Substitutions in a minibinder against holo-[acyl-carrier-protein] synthase

The target was holo-[acyl-carrier-protein] synthase from Bacillota, the enzyme that attaches a phosphopantetheine arm to acyl carrier protein. The site was a largely helical surface, with a hydrophobic patch bordered by basic side chains and loops.

Target sequence: MIEGIGLDIIELRRIDRLRKKQTRFAERILTERELEIFNDLSDRRQTEFLAGRFAVKEAFSKAKGTGIGKDLSFTDIEVLRAETGQPTITLPLDYQSSSFVSISHSEDYAVAQVVLMKKIEN

Starting minibinder, 83 residues: GVEDLDAAGRREFIRDARRILVRYEELIEANPGDEEVLDEAADAGEEILARARRSDSPEFRAIVTRIVSRFLQEVLHSYFSNR

Computed backbone of the complex, before any changes:
Amino acid sequence: MIEGIGLDIIELRRIDRLRKKQTRFAERILTERELEIFNDLSDRRQTEFLAGRFAVKEAFSKAKGTGIGKDLSFTDIEVLRAETGQPTITLPLDYQSSSFVSISHSEDYAVAQVVLMKKIEN
Amino acid sequence: GVEDLDAAGRREFIRDARRILVRYEELIEANPGDEEVLDEAADAGEEILARARRSDSPEFRAIVTRIVSRFLQEVLHSYFSNR
Repeated sequence: MIEGIGLDIIELRRIDRLRKKQTRFAERILTERELEIFNDLSDRRQTEFLAGRFAVKEAFSKAKGTGIGKDLSFTDIEVLRAETGQPTITLPLDYQSSSFVSISHSEDYAVAQVVLMKKIEN
Repeated sequence: GVEDLDAAGRREFIRDARRILVRYEELIEANPGDEEVLDEAADAGEEILARARRSDSPEFRAIVTRIVSRFLQEVLHSYFSNR
């Protein structure tokens, strides 16, 4: 049963400008493990990766109904690729098996959708 | 420098930092969508963090980091909130 849905769209150019202007911009969005991946990417791929993760984390916060703020920051949410290549939420742990993530981008935008499901309890 | 502050000096630093950040929060509210204001707010927060990191007090660094990180998250969100 779907508990919540979130969608976000972000302009790549804005992410690119901000990450290059502010030295610690990426660190405010990405977890340590995400930063490790980010740092190994080419310049263009860094902007795409960061925009995608920003969009997923915004979408996640919308799906929860809380938004980013007092009780949820960007670095509380982690998105890593599974062995299949599928993006998955790995933090918070509560959502690891009860969420679905899709990320897409065009030349100018990144778009992400997050679907949160009710946890399966035994 | 900040590395030489005693407990009273560290409390004063935190109070002054909070005052600076509140001032920027007011400027952001008064100027929605103004990227120059947001850039200045981010720079102010980063400067406060950089200064606090020079202290050898882990408790002080943790307090300042918490305050400023929350502020910078709000600034970050403000860059994109009118889409």

All structures and outcomes here were computed, not measured: interfaces were modelled and then scored to predict binding.

Initially, the binder's helix 3 laid L76, Y79 and F80 against the hydrophobic patch, while E35, D39 and E46 on its helix 2 paired with the basic rim. Each variant was made from the best design so far, called the baseline, and compared with it. Substitutions always refer to the binder.

The first variant combined L72A, L76E, Y79D and R83W. Binder L72 had rested on target R28, and L76 on target F25, R28, I29, F54 and F74. Binder Y79 had touched target R14, L18 and Q22, and the terminal R83 had reached target D8, I9 and I10. In predicted binding, the baseline held a large advantage and was kept. The variant could not be placed reliably on the target. Putting carboxylates against hydrophobic residues was a plausible cause, although no substitution could be blamed individually.

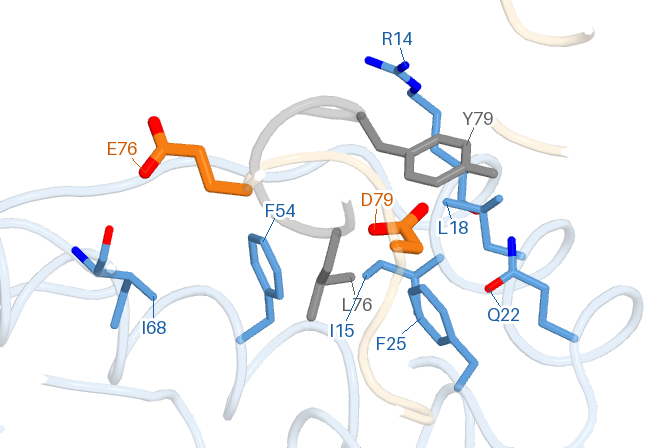
L76E and Y79D, overlaid on the baseline pose near target R14, L18, F25 and F54, with old side chains gray, new ones orange and target residues blue. Dashes in these pictures mark polar contacts in a single prediction; the discussion ignores those that don't recur across predictions.

R53Y replaced a helix 2 arginine that sat near the like charge of target R24. Predicted affinity fell sharply relative to the baseline, and the substitution was dropped. No dependable pose emerged. Removing a repulsion might have been expected to help, so the contacts did not explain the loss.

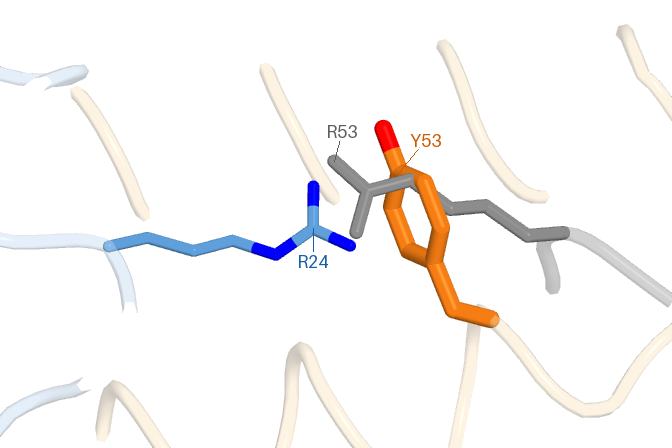
R53Y beside target R24.

R53Q put glutamine in place of the same arginine near target R24. Scoring suggested essentially unchanged binding in the model, so the baseline stayed. The glutamine made no lasting target contact. The positive charge therefore seemed dispensable, and the previous loss more likely arose from something particular to tyrosine, perhaps its bulk.

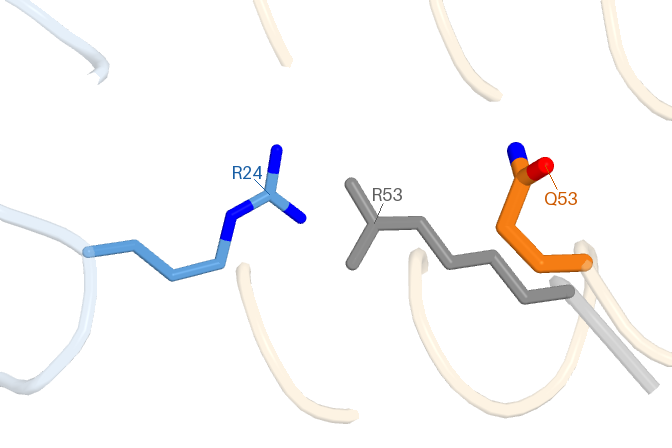
R53Q beside target R24.

Y79I changed the helix 3 tyrosine that lay against target L18 and hydrogen-bonded to target Q22 and, through its backbone, target R14. The prediction was that this probably impaired binding severely, and tyrosine was retained. The model found no convincing placement. Isoleucine is shorter, branches near the backbone and lacks a hydroxyl, so it may have been unable to span the hydrophobic patch and its polar edge.

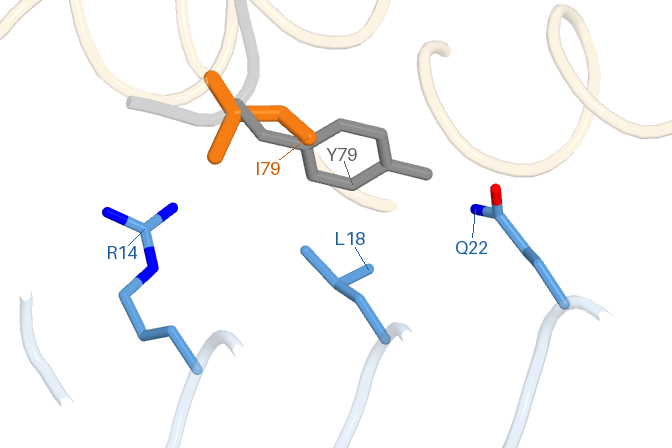
Y79I, overlaid on the baseline pose, with target R14, L18 and Q22.

L76F altered the helix 3 leucine nestled among target F25, R28, I29, F54 and F74. Against the baseline, the advantage in predicted binding went to the variant, which became the new baseline. The ring kept target F25 and R28 but exchanged the other partners for L18 and Q22. Binder A42 and D43 also engaged target Q22, while binder Y79 lost its hydrogen bond there and E46 lost its salt bridge to target R24. The larger aromatic side chain apparently suited this part of the patch and let helix 2 settle differently.

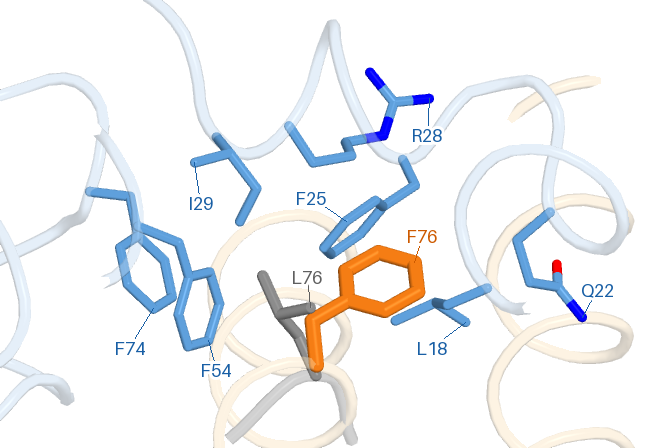
L76F among target L18, Q22, F25, R28, I29, F54 and F74.

D39G, L49G, R53E and F80V came together. On helix 2, D39 had leaned on target K21, while L49 and R53 lay near target R28. On helix 3, F80 had contacted target I10, R14, I15, L18 and F54. Computed affinity decreased, and the baseline stood. Binder G39 only grazed target Q22, positions 49 and 53 had no stable partners, and V80 no longer reached target R14 or L18. Reduced hydrophobic coverage and the helix-loosening effect of glycine could both have contributed.

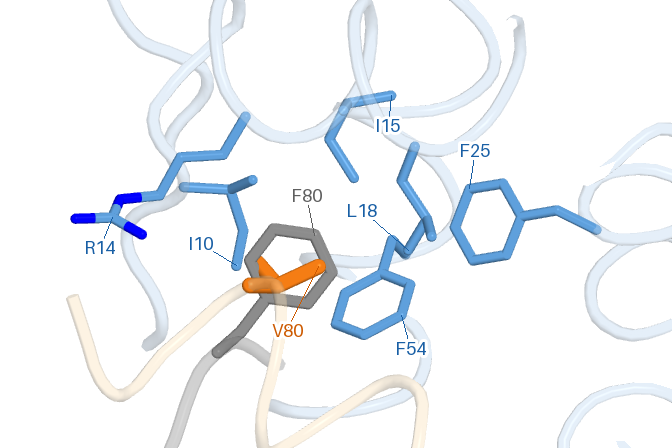
F80V with target I10, R14, I15, L18, F25 and F54.

I63E introduced a charge at a helix 3 position with no regular target contact. Scoring predicted about the same binding, and the substitution was not adopted. The glutamate also stayed off the target. Binder E35 lost its salt bridge to target R17, suggesting that this pairing mattered little.

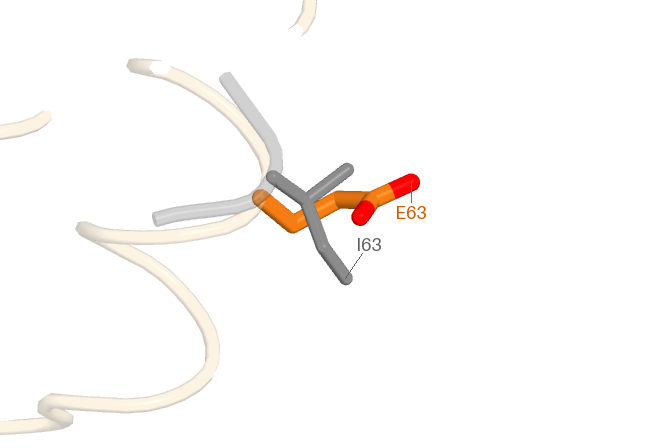
I63E, with no target residue near enough to draw.

R83L replaced the terminal arginine, which formed a salt bridge with target D8 and a hydrogen bond to the backbone of target I9, but lay near target K62. By the prediction, this probably made no difference to binding, so arginine stayed. Leucine found no consistent partner. Exposed polar contacts on a flexible end often yield little because water competes for them, and relief of the repulsion may also have offset their loss.

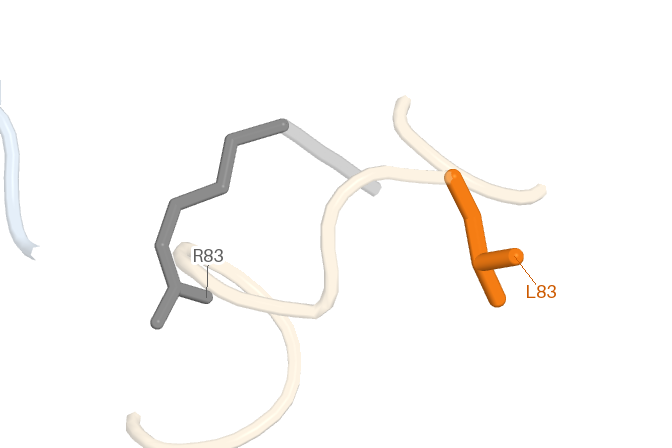
R83L, with the earlier binder overlaid on the new pose and no target residue in drawing range.

Q73N shortened a helix 3 side chain that touched target S73 and F74 and hydrogen-bonded to the latter's backbone. The comparison of predicted binding favored the variant, and Q73N was carried forward. Asparagine made the same contacts, so these did not explain the gain. One possibility was that a shorter amide gave up less freedom on binding.

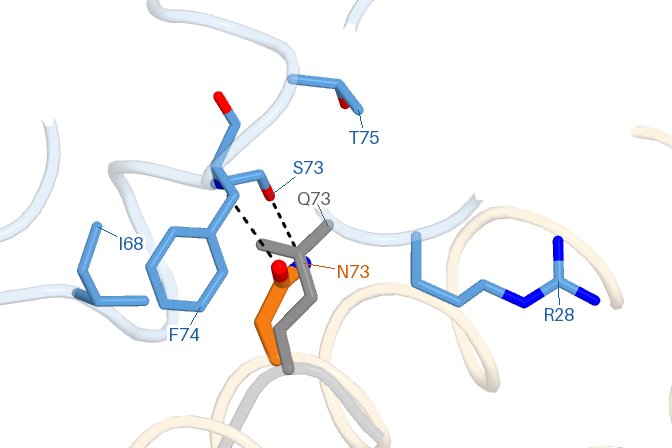
Q73N near target R28, I68, S73, F74 and T75.

E74I changed the neighboring glutamate, which rested against target G69. Predicted affinity increased over the baseline, and the substitution was kept. Isoleucine made no persistent target contact, leaving the reason unclear. Removing a charge from beside the target's loop may have lowered the cost of shedding water there.

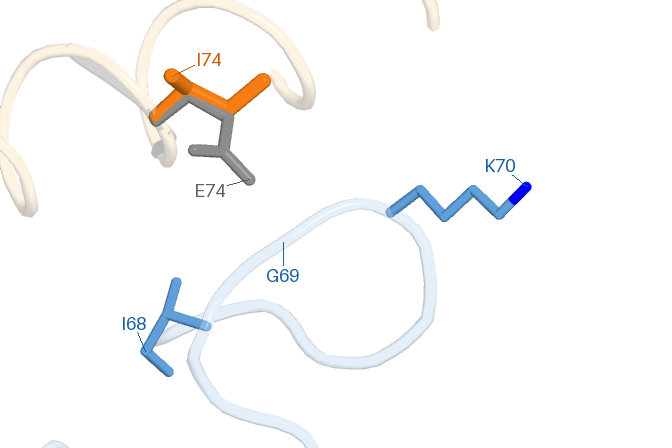
E74I beside target I68, G69 and K70.

S69T added a methyl group to a helix 3 serine that had no settled contact with the target. Scoring pointed to unchanged binding in the model, and the baseline remained. Threonine brushed target S73, while binder N73 lost its hydrogen bond to the target F74 backbone and binder H77 drew away from target I68 and F74. These contacts seemed able to shift at little net cost.

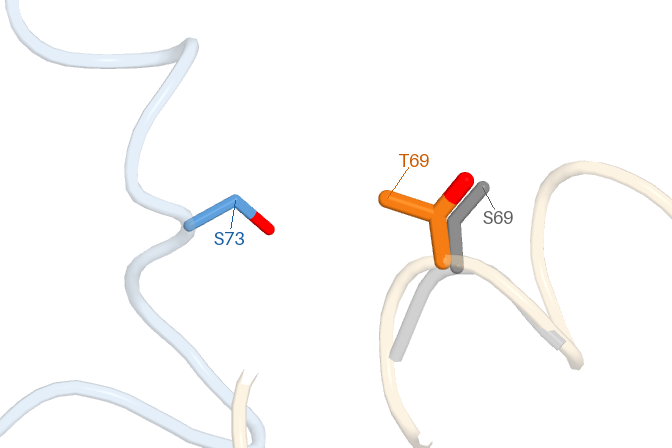
S69T beside target S73.

The next variant carried E46Y, R70Q, H77Y and R83N. Binder E46 had touched target R24 and formed a salt bridge with target R28, and binder R70 had lain against target K70. Binder H77 had hydrogen-bonded to target E58 and touched target I68 and F74, while R83 had engaged target D8 and I9. According to the model, the set probably weakened binding greatly, and it was discarded. Both tyrosines still touched the target, but the salt bridge to R28 and the hydrogen bond to E58 were gone, as were the contacts of binder A42 and D43 with target Q22. Binder Q70 kept its partner, and N83 had none. Since R83L had been tolerated, the lost polar pairings at 46 and 77 were likelier causes, though neither was tested alone.

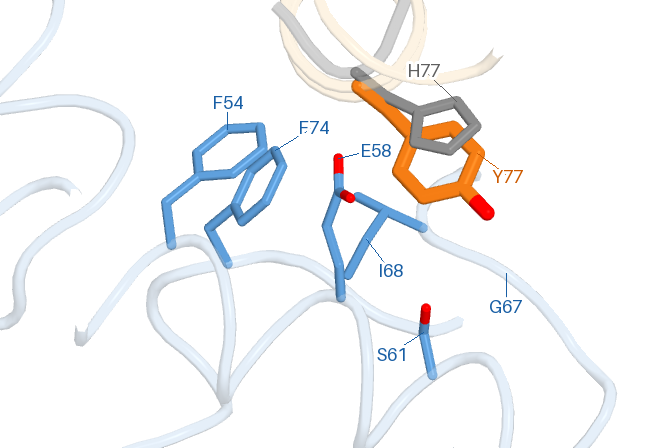
H77Y among target F54, E58, S61, G67, I68 and F74.

D56E and S57N in a binder loop were combined with V64M and R66K on helix 3. None of the original residues had regularly touched the target. Predicted binding was a tie with the baseline, which was retained. The replacements also stayed clear of the target, consistent with mild changes outside the interface being tolerated.

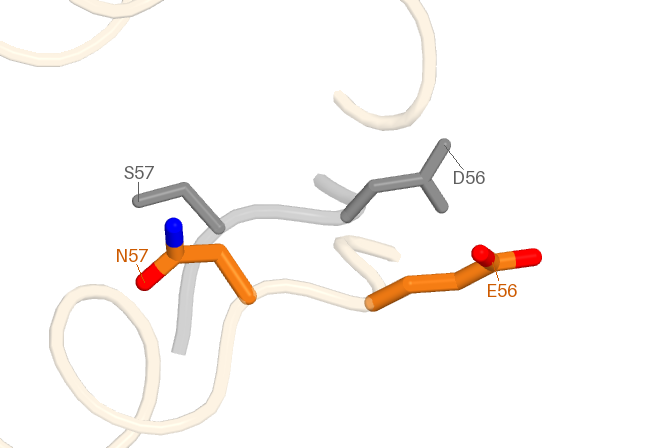
D56E and S57N, with no target residue close enough to show.

D39Y replaced the helix 2 aspartate that lay against target K21 and formed a salt bridge with it. Modelled affinity dropped far below the baseline's, so aspartate stayed. Tyrosine touched target L18 and K21, and its backbone hydrogen-bonded to target Q22. However, target K21 lost its salt bridges to both this position and binder E35, and binder F76 shifted partners. Added packing apparently could not make up for the lost charge pairing.

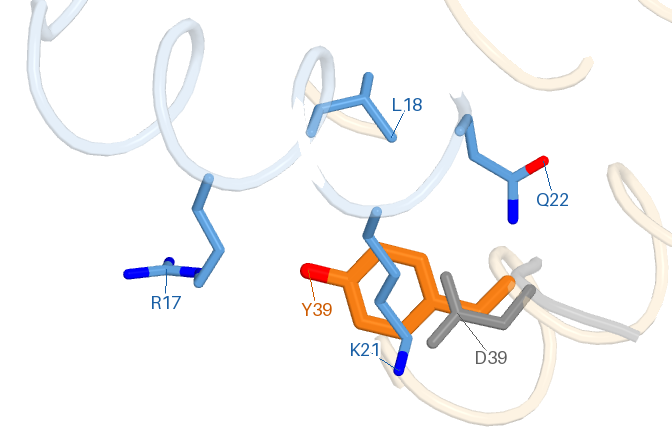
D39Y with target R17, L18, K21 and Q22.

Another variant joined E12R on helix 1 with E59R, S69T and R70G on helix 3. Of the old residues, only R70 had a regular partner, target K70. Scoring predicted better binding, and all four substitutions entered the baseline. Binder R12 and R59 stayed off the target, T69 lightly touched target S73, and G70 skimmed target G69 and K70. Binder E25 gained a salt bridge to target K70, N73 moved its hydrogen bond from the backbone of target F74 to that of target G69, and H77 left target I68. Removing a bulky positive neighbor may have freed the target lysine to pair with E25. S69T alone had been neutral, but the gain could not be assigned to any one change.

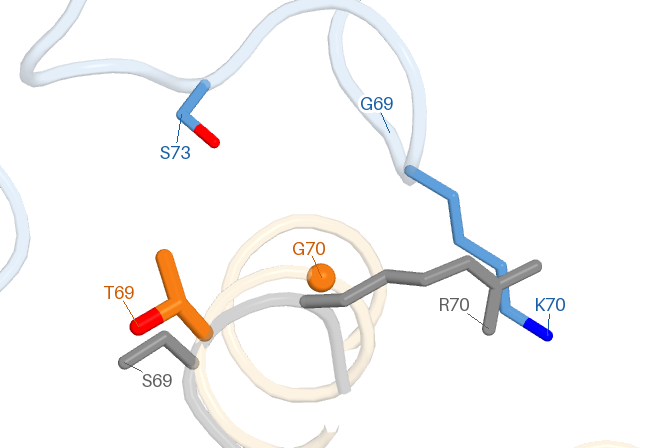
R70G and S69T near target G69, K70 and S73.

E25K, I74T, F76L and F80A were then made together. Binder E25 and I74 had both contacted target K70, F76 had lain on target Q22, F25 and R28, and F80 on target I10, R14, I15, L18 and F54. The calculation indicated that the combination probably harmed binding severely, and the baseline was kept. There was no trustworthy pose from which to read contacts. Shrinking both phenylalanines plausibly hollowed out the hydrophobic interface, while the charge reversal would have set lysine against lysine.

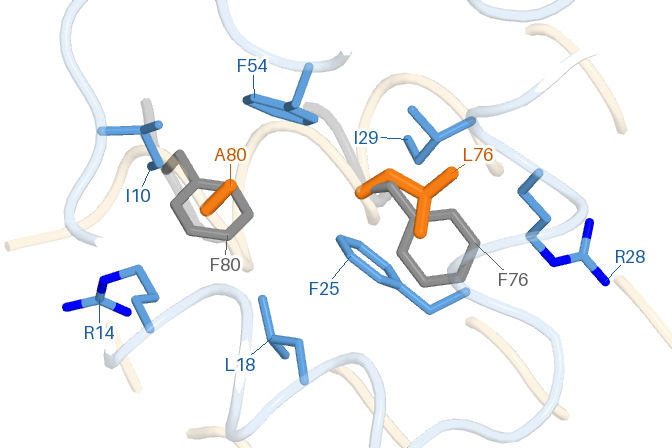
F76L and F80A with target I10, R14, L18, F25, R28, I29 and F54.

D43N neutralized the helix 2 aspartate that hydrogen-bonded to target Q22. Neither variant nor baseline had the advantage in predicted binding, so aspartate remained. Asparagine preserved the bond, and binder R83 regained its links to target D8 and I9. Hydrogen bonding seemed to matter more than charge at position 43.

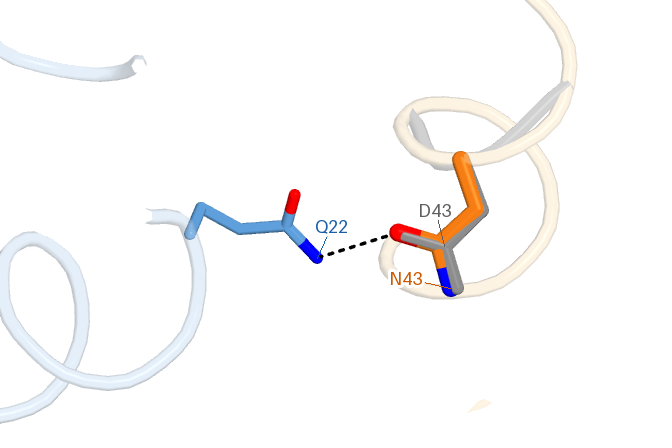
D43N beside target Q22.

D56P placed proline at a loop position with no sustained target contact. Predicted affinity was maintained, and the baseline did not change. Proline likewise stayed out of the interface, and the loop presumably accommodated its restricted backbone.

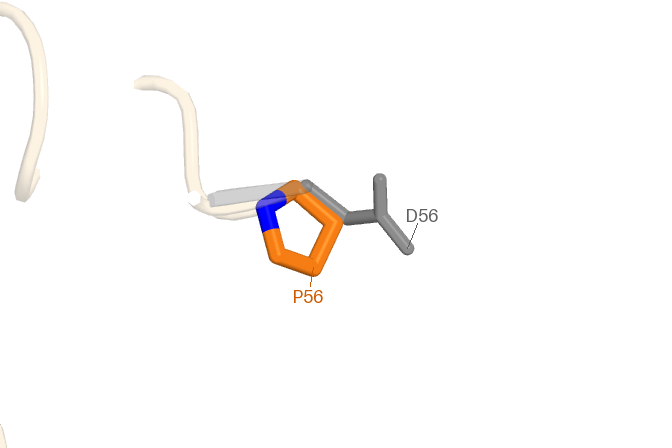
D56P, with no target residue near enough to appear.

The best design carried E12R, E59R, S69T, R70G, Q73N, E74I and L76F. Its predicted binding was far better than that of the starting design, and its interface was modelled with confidence.

Final sequence: GVEDLDAAGRRRFIRDARRILVRYEELIEANPGDEEVLDEAADAGEEILARARRSDSPRFRAIVTRIVTGFLNIVFHSYFSNR

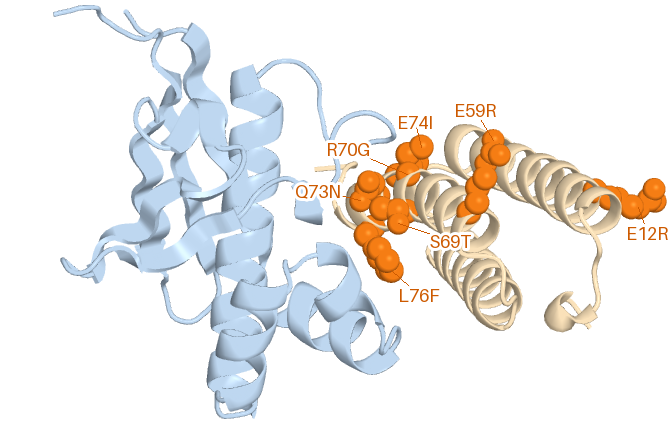
The whole final complex, with the target pale blue, the binder pale orange and side chains that differ from the start as orange spheres.

Taken together, the predictions favored an aromatic core on the binder's helix 3: F76 against target Q22, F25 and R28, Y79 against target L18, and F80 among target I10, I15, L18 and F54. Beside this core, they favored a short amide at binder position 73 and isoleucine over glutamate at 74. Keeping binder H77 bonded to target E58 and having a small residue at binder position 70 were supported only by combined substitutions.

Around the core, the favored design met the basic rim with acids: binder E35 and D39 at target K21, E46 at target R28, and E25 at target K70. Either aspartate or asparagine at binder position 43 served target Q22, and positions 56, 63 and 83 tolerated the single substitutions tried. The predictions argued against tyrosine at 39 or 53 and isoleucine at 79 and, less directly, against putting small or charged side chains into the aromatic core.